The surface this binder covers combines an exposed β-strand edge, a neighbouring patch of hydrophobic loop residues and a short stretch of helix, with charged side chains around the rim. It belongs to the target, 2-amino-4-hydroxy-6-hydroxymethyldihydropteridine pyrophosphokinase from Acidobacteriota, an enzyme of folate biosynthesis.

Target sequence: MYKDVYLSLGSNLGDRTANLNRAISGLGELGQVVAVSSFYETEPMGFAAQPWFLNCAVKLGTEKMPKQLLSVVLDLEQQMGRRRVQKDGPRIIDIDILLFGNSIIDTKGLVVPHPAMHQRRFVLEPLAEIAAEVRHPVFKRTVRELRDALPPGQSVKRIEHSSPRMNVEQRK

The binder is a 75-residue miniprotein with a short strand and two helices.

Starting design: EDVEFESPDPNTLRDLLQVFRIGMRWFRRYVEEYREYRREGDEERARMARREARRFMIMFMRIFLESLREYLRRQ

Every structure and binding outcome described here is computed, not measured. Each candidate is made from and compared with the working design, the best one so far.

## Two phenylalanines

What does F56Y/F60M do in the binder's second helix? Predicted binding is far weaker. Binder Phe56 normally rests against target His118 and Phe139, and binder Phe60 against target Val138 and Phe139. Adding a hydroxyl to one ring and replacing the other with a flexible chain may disturb this cluster, but the candidate cannot be placed reliably on the target.

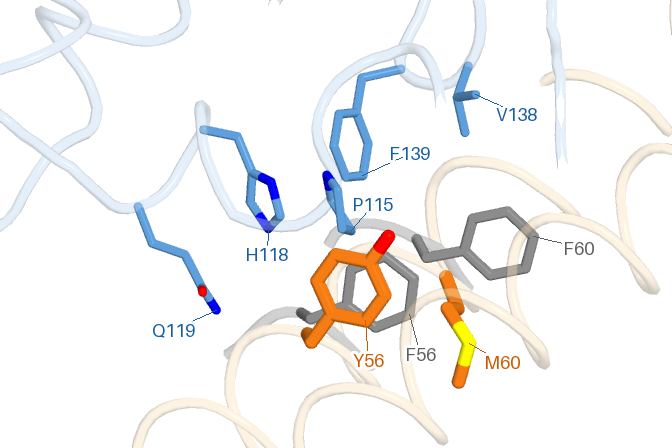
F56Y/F60M overlaid on the earlier pose near target His118, Val138 and Phe139, with old side chains gray, new ones orange and target residues blue. The close-ups each come from a single predicted structure, whose polar contacts are dashed; the text counts only contacts that most of the models share.

## One ring out, one enlarged

How does F5K/Y30W fare, changing the strand and first helix? It ranks lower. Binder Phe5 pairs backbones with target Ile104 and packs against it, whereas lysine makes no lasting contact. Tryptophan at binder position 30 touches target Ala116 and Gln119 but loses tyrosine's hydrogen bond to the Pro115 backbone. Either mutation could be responsible.

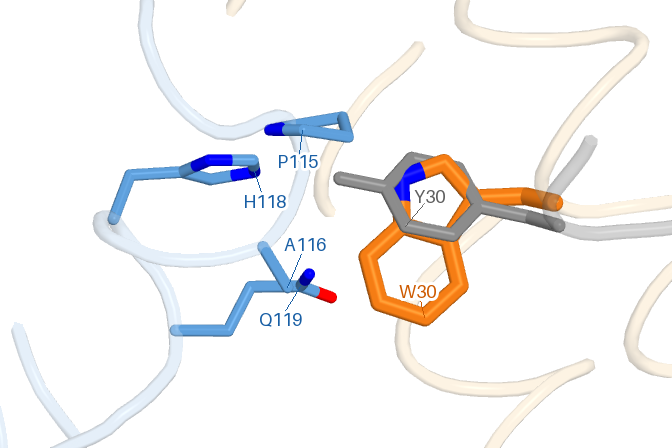
Y30W beside target Pro115, Ala116 and Gln119.

## Along the first helix

What follows from E6H/W26Y/R29K/Y30L? The candidate is predicted to bind much more weakly, and its position becomes uncertain. In the working design, binder Trp26 nestles among target Val111, Pro113, Pro115, His136, Val138 and Phe139, a pocket tyrosine may fill less well. Binder Glu6 and Arg29 form salt bridges to target Lys3 and Asp106, respectively, and binder Tyr30 changes too, so the cause cannot be isolated.

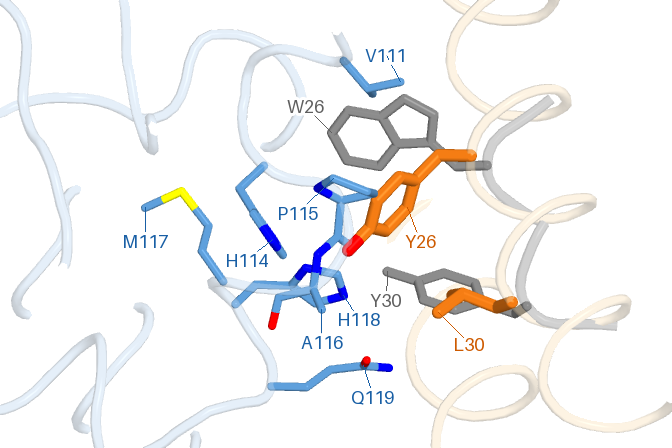
W26Y/Y30L overlaid on the earlier pose near target Val111, Pro115 and Gln119.

## An amide and a hydroxyl

Where does D2N/F60Y rank? Far lower, with no dependable model of the complex. Binder Asp2, which lies against target Thr107, loses its charge, while binder Phe60 gains a hydroxyl beside target Val138 and Phe139. A polar group may suit that greasy patch poorly, though the contacts do not explain so large a drop.

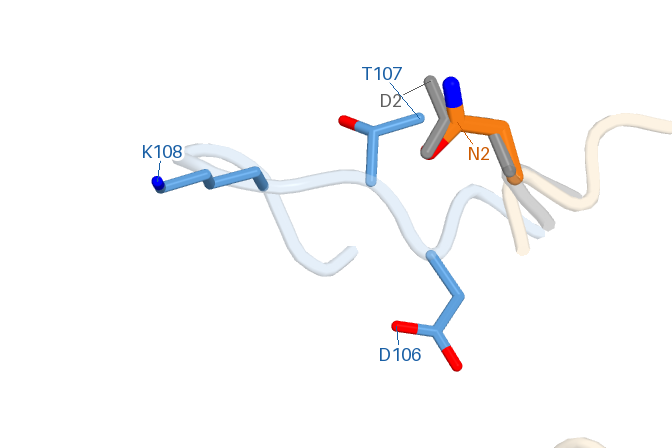
D2N near target Asp106, Thr107 and Lys108.

## Across the binder

What happens with V3K/P8Y/R45Y/F60W? Predicted binding is much weaker, and no convincing complex emerges. Beforehand, binder Val3 pairs backbones with target Asp106, binder Pro8 leans on target Ile104, and binder Arg45 only grazes target Met45. Losing a strand-favoring valine or crowding position 60 with tryptophan could each contribute.

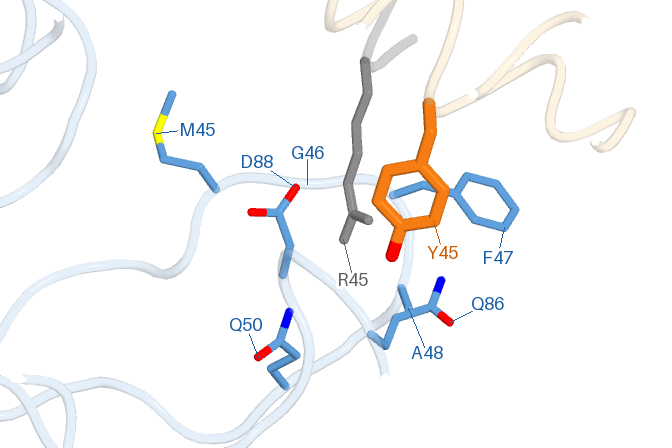
R45Y beside target Met45, Gly46 and Phe47.

## Nonpolar for charged

How does R25M/E52L, one mutation in each helix, compare? It ranks far lower and has no trustworthy placement. Binder Arg25 holds target Asp106 through both a salt bridge and a hydrogen bond to its backbone, which methionine cannot reproduce. Binder Glu52 meets target Gln119, a polar neighbour that may suit leucine less well.

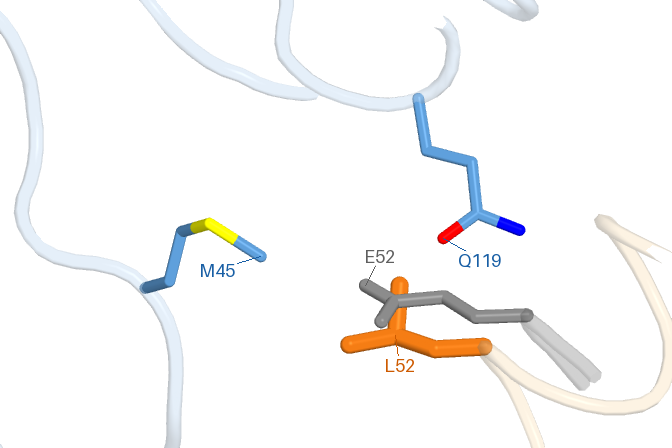
E52L near target Met45 and Gln119.

## The terminus and second helix

What does E1Y/E52D/F56Y/F60L bring? Weaker predicted binding. Binder Asp52 and Tyr56 preserve their predecessors' contacts with target Gln119, His118 and Phe139, and binder position 1 hardly engages in either form. Leucine at 60, however, only brushes target Val138 and Phe139, making the lost ring packing a plausible cause.

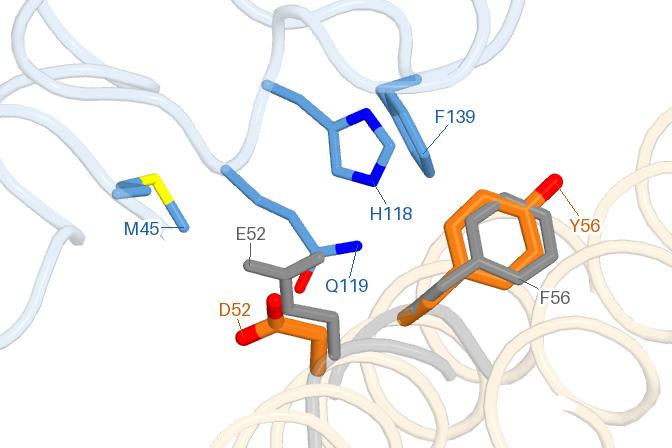
F56Y/E52D beside target His118, Gln119 and Phe139.

## Moving a phenylalanine

What is the net effect of F5R/M59F? Predicted binding is about the same, so the mutations are not kept. Binder Arg5 retains backbone pairing with target Ile104 but gives up the packing, while binder Phe59 covers target His118 and Phe139 as methionine does. Elsewhere, binder Ser7 gains contacts with target Pro137 and Lys140 as the second helix loses some packing, so the effects may cancel.

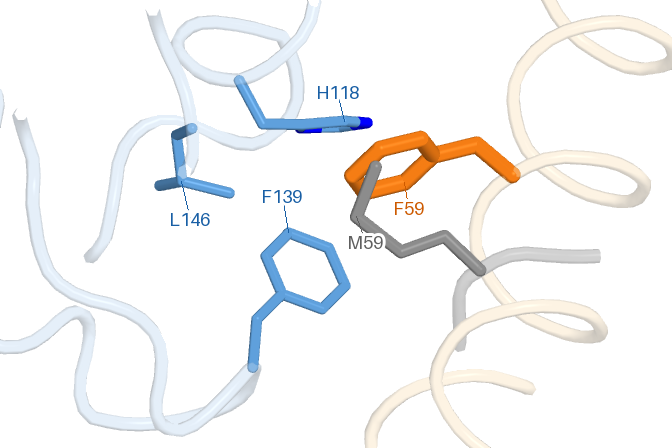
M59F among target His118, Phe139 and Leu146.

## Two asparagines

How does the design respond to E6N/Y37N? Its rank is essentially unchanged, and the working design stays. Binder Asn6 still hydrogen-bonds to target Ser103 but lacks glutamate's salt bridge to Lys3, suggesting that this bridge is dispensable. Binder position 37, in the first helix, has no stable contact either way.

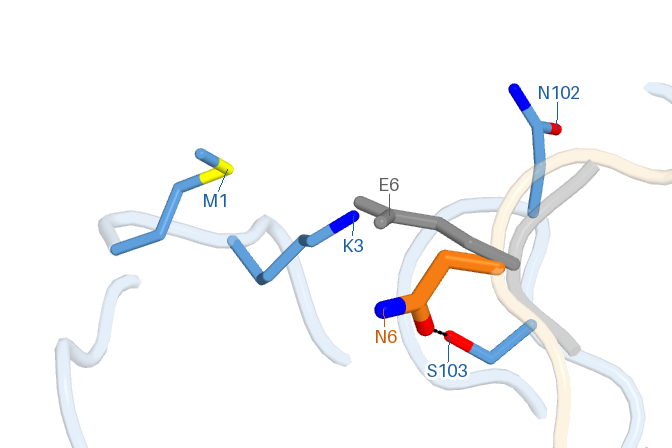
E6N near target Lys3, Asn102 and Ser103.

## Two arginines

What comes of R29D/R45H in the helices? The candidate is predicted to bind more weakly, and its docking is uncertain. Binder Arg29 forms a salt bridge with target Asp106, so aspartate there probably introduces repulsion. Binder Arg45 is only marginally in contact, though its mutation may contribute.

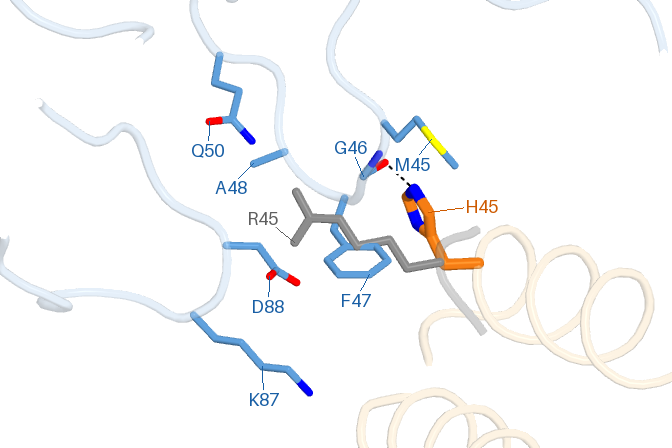
R45H near target Met45, Phe47 and Asp88.

## A lysine and a tyrosine

Where does Y37K/F60Y land? It ranks lower. Binder Lys37 puts a positive charge close to target Lys87, where repulsion is likely. Binder Tyr60 still lies against target Val138 and Phe139, so tyrosine can fit here, although burying its hydroxyl may carry a cost.

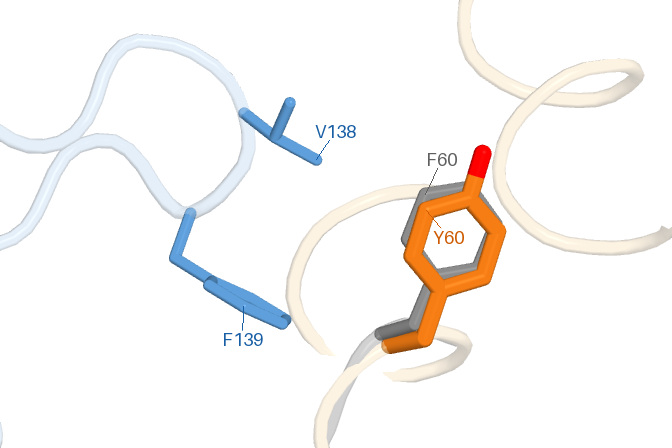
F60Y against target Val138 and Phe139.

## One longer, one shorter

What does V19R/E52D do in the two helices? Predicted binding is far stronger, and this becomes the working design. Binder Val19 scarcely reaches target Ile104, but arginine stretches along target Val138 and Lys140 and hydrogen-bonds to the Val138 backbone. Binder Asp52 stays against target Gln119, without the earlier backbone hydrogen bond. Arginine's reach is the likelier explanation, though it is not tested alone.

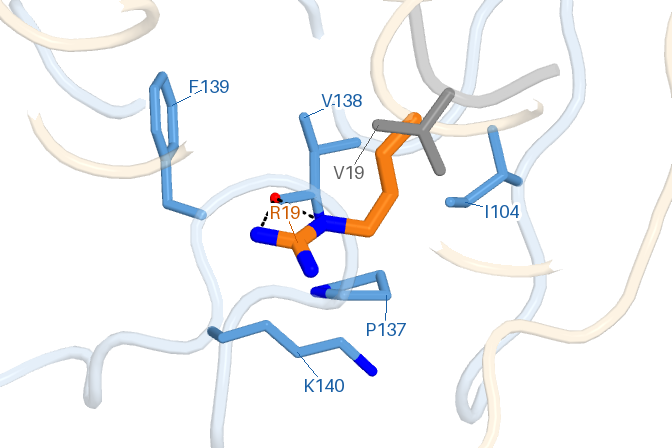
V19R beside target Ile104, Val138 and Lys140.

## The strand and its loop

How does V3I/P8D compare? It ranks higher, and both mutations are carried forward. Binder Ile3 keeps the backbone pairing with target Asp106 and adds packing, being larger than valine but similarly suited to a strand. Binder Asp8 loses proline's backbone hydrogen bond to target Lys140 and just skims Asn102, while binder Pro10 settles against that lysine. The added packing may account for the gain.

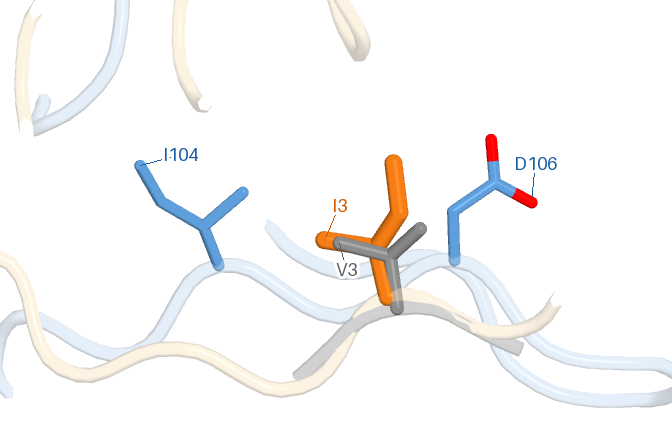
V3I beside target Ile104 and Asp106.

## A loop and both helices

What results from S7A/Y30F/D52E/M59F? The candidate is predicted to bind more tightly and becomes the working design. Binder Ala7 keeps its backbone pairing with target Asn102 and rests on Pro137, giving up serine's contacts with Ile104 and Lys140. Binder Phe30 sheds tyrosine's hydrogen bonds to target Pro115 and His118 and lies on Pro115 and Ala116.

The restored binder Glu52 hydrogen-bonds to target Gln119, and binder Phe59 takes over methionine's contacts with target His118, Phe139 and Leu146. Better matching of nonpolar surfaces may help, but the credit belongs to the set.

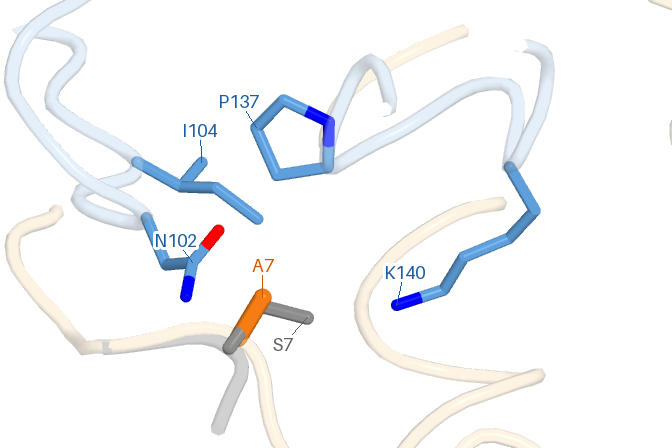
S7A near target Asn102, Pro137 and Lys140.

## A lysine and a proline

What happens with E6K/R19P? Predicted binding is much weaker. Binder Lys6 loses glutamate's contacts with target Lys3 and Ser103, and the strand's pairing with target Ile104 and Asp106 disappears. Binder Pro19 still touches target Val138 but cannot donate arginine's hydrogen bond. Charge repulsion and a proline-strained helix are both plausible causes.

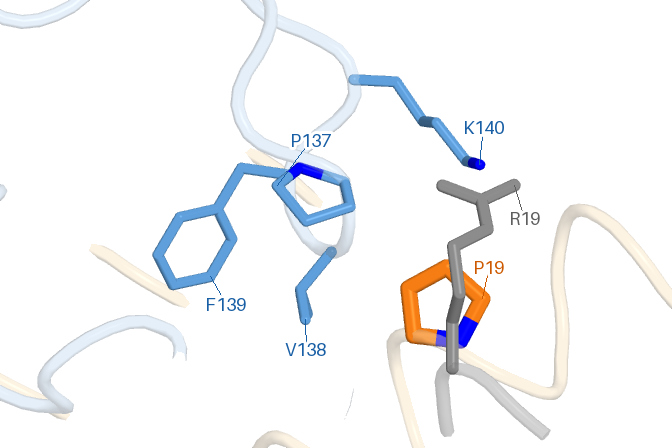
R19P beside target Val138 and Lys140.

## Compact side chains

How does E6D/P10V/R19T/W26T fare? It ranks far lower, with no reliable bound arrangement. Threonine is probably too small to fill binder Trp26's pocket or to reach the target Val138 backbone from position 19. The other mutations alter residues that meet target Lys3 and Lys140, so the blame cannot be divided.

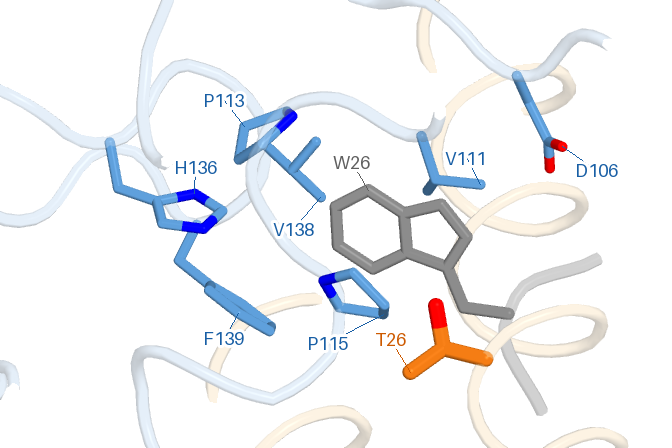
W26T among target Val111, Pro113, Pro115, His136 and Phe139.

## Along the second helix

What does M48R/I63V change? Predicted binding holds about level, and the working design is retained. Binder Val63 meets target Phe139 and Arg141 just as isoleucine does. Binder Arg48 leaves methionine's contact with target Gly46 and only grazes Met45 and Phe47, while binder Glu52 loses its hydrogen bond to target Gln119. These contacts appear forgiving.

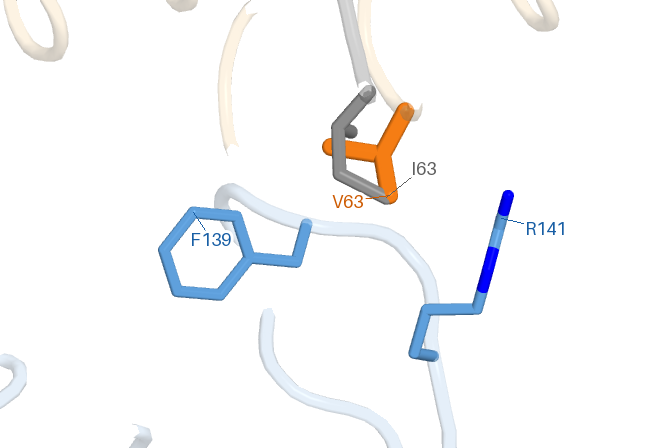
I63V against target Phe139 and Arg141.

## The resulting design

The best design comes from the S7A/Y30F/D52E/M59F candidate. It differs from the start by V3I/S7A/P8D/V19R/Y30F/M59F and is predicted to bind far more tightly, with a confidently modelled interface.

Final sequence: EDIEFEADDPNTLRDLLQRFRIGMRWFRRFVEEYREYRREGDEERARMARREARRFMIFFMRIFLESLREYLRRQ

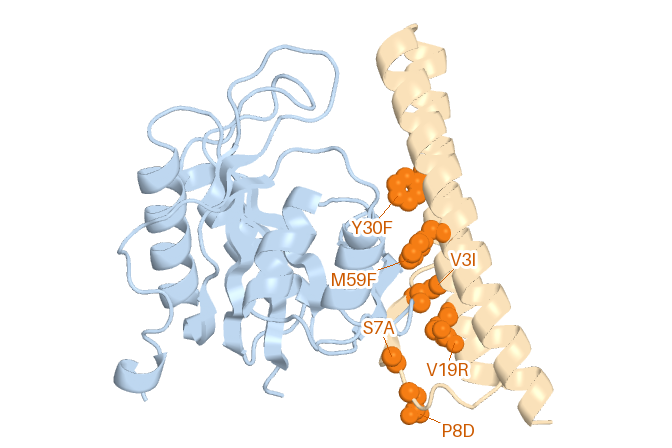
The final complex, with the target pale blue, the binder pale orange and side chains that differ from the start as orange spheres.

The predictions favor a binder whose positions 3, 5 and 7 pair backbones with target Asp106, Ile104 and Asn102, with a β-branched residue at 3. Beside this strand they favor an aromatic core: binder Trp26 in the hydrophobic pocket, phenylalanine at 30 on target Pro115, and phenylalanines at 56, 59 and 60 around target Phe139. Methionine also serves at 59, and either isoleucine or valine at 63.

Around that core, they favor binder arginines at 25 and 29 for target Asp106, another at 19 for the target Val138 backbone, and an acidic residue at 52 beside target Gln119. Because mutations come in groups, the warnings are inferences: avoid shrinking binder Trp26, replacing Phe60, removing those arginines, putting proline in the first helix, or setting like charges against target Lys3, Lys87 or Asp106.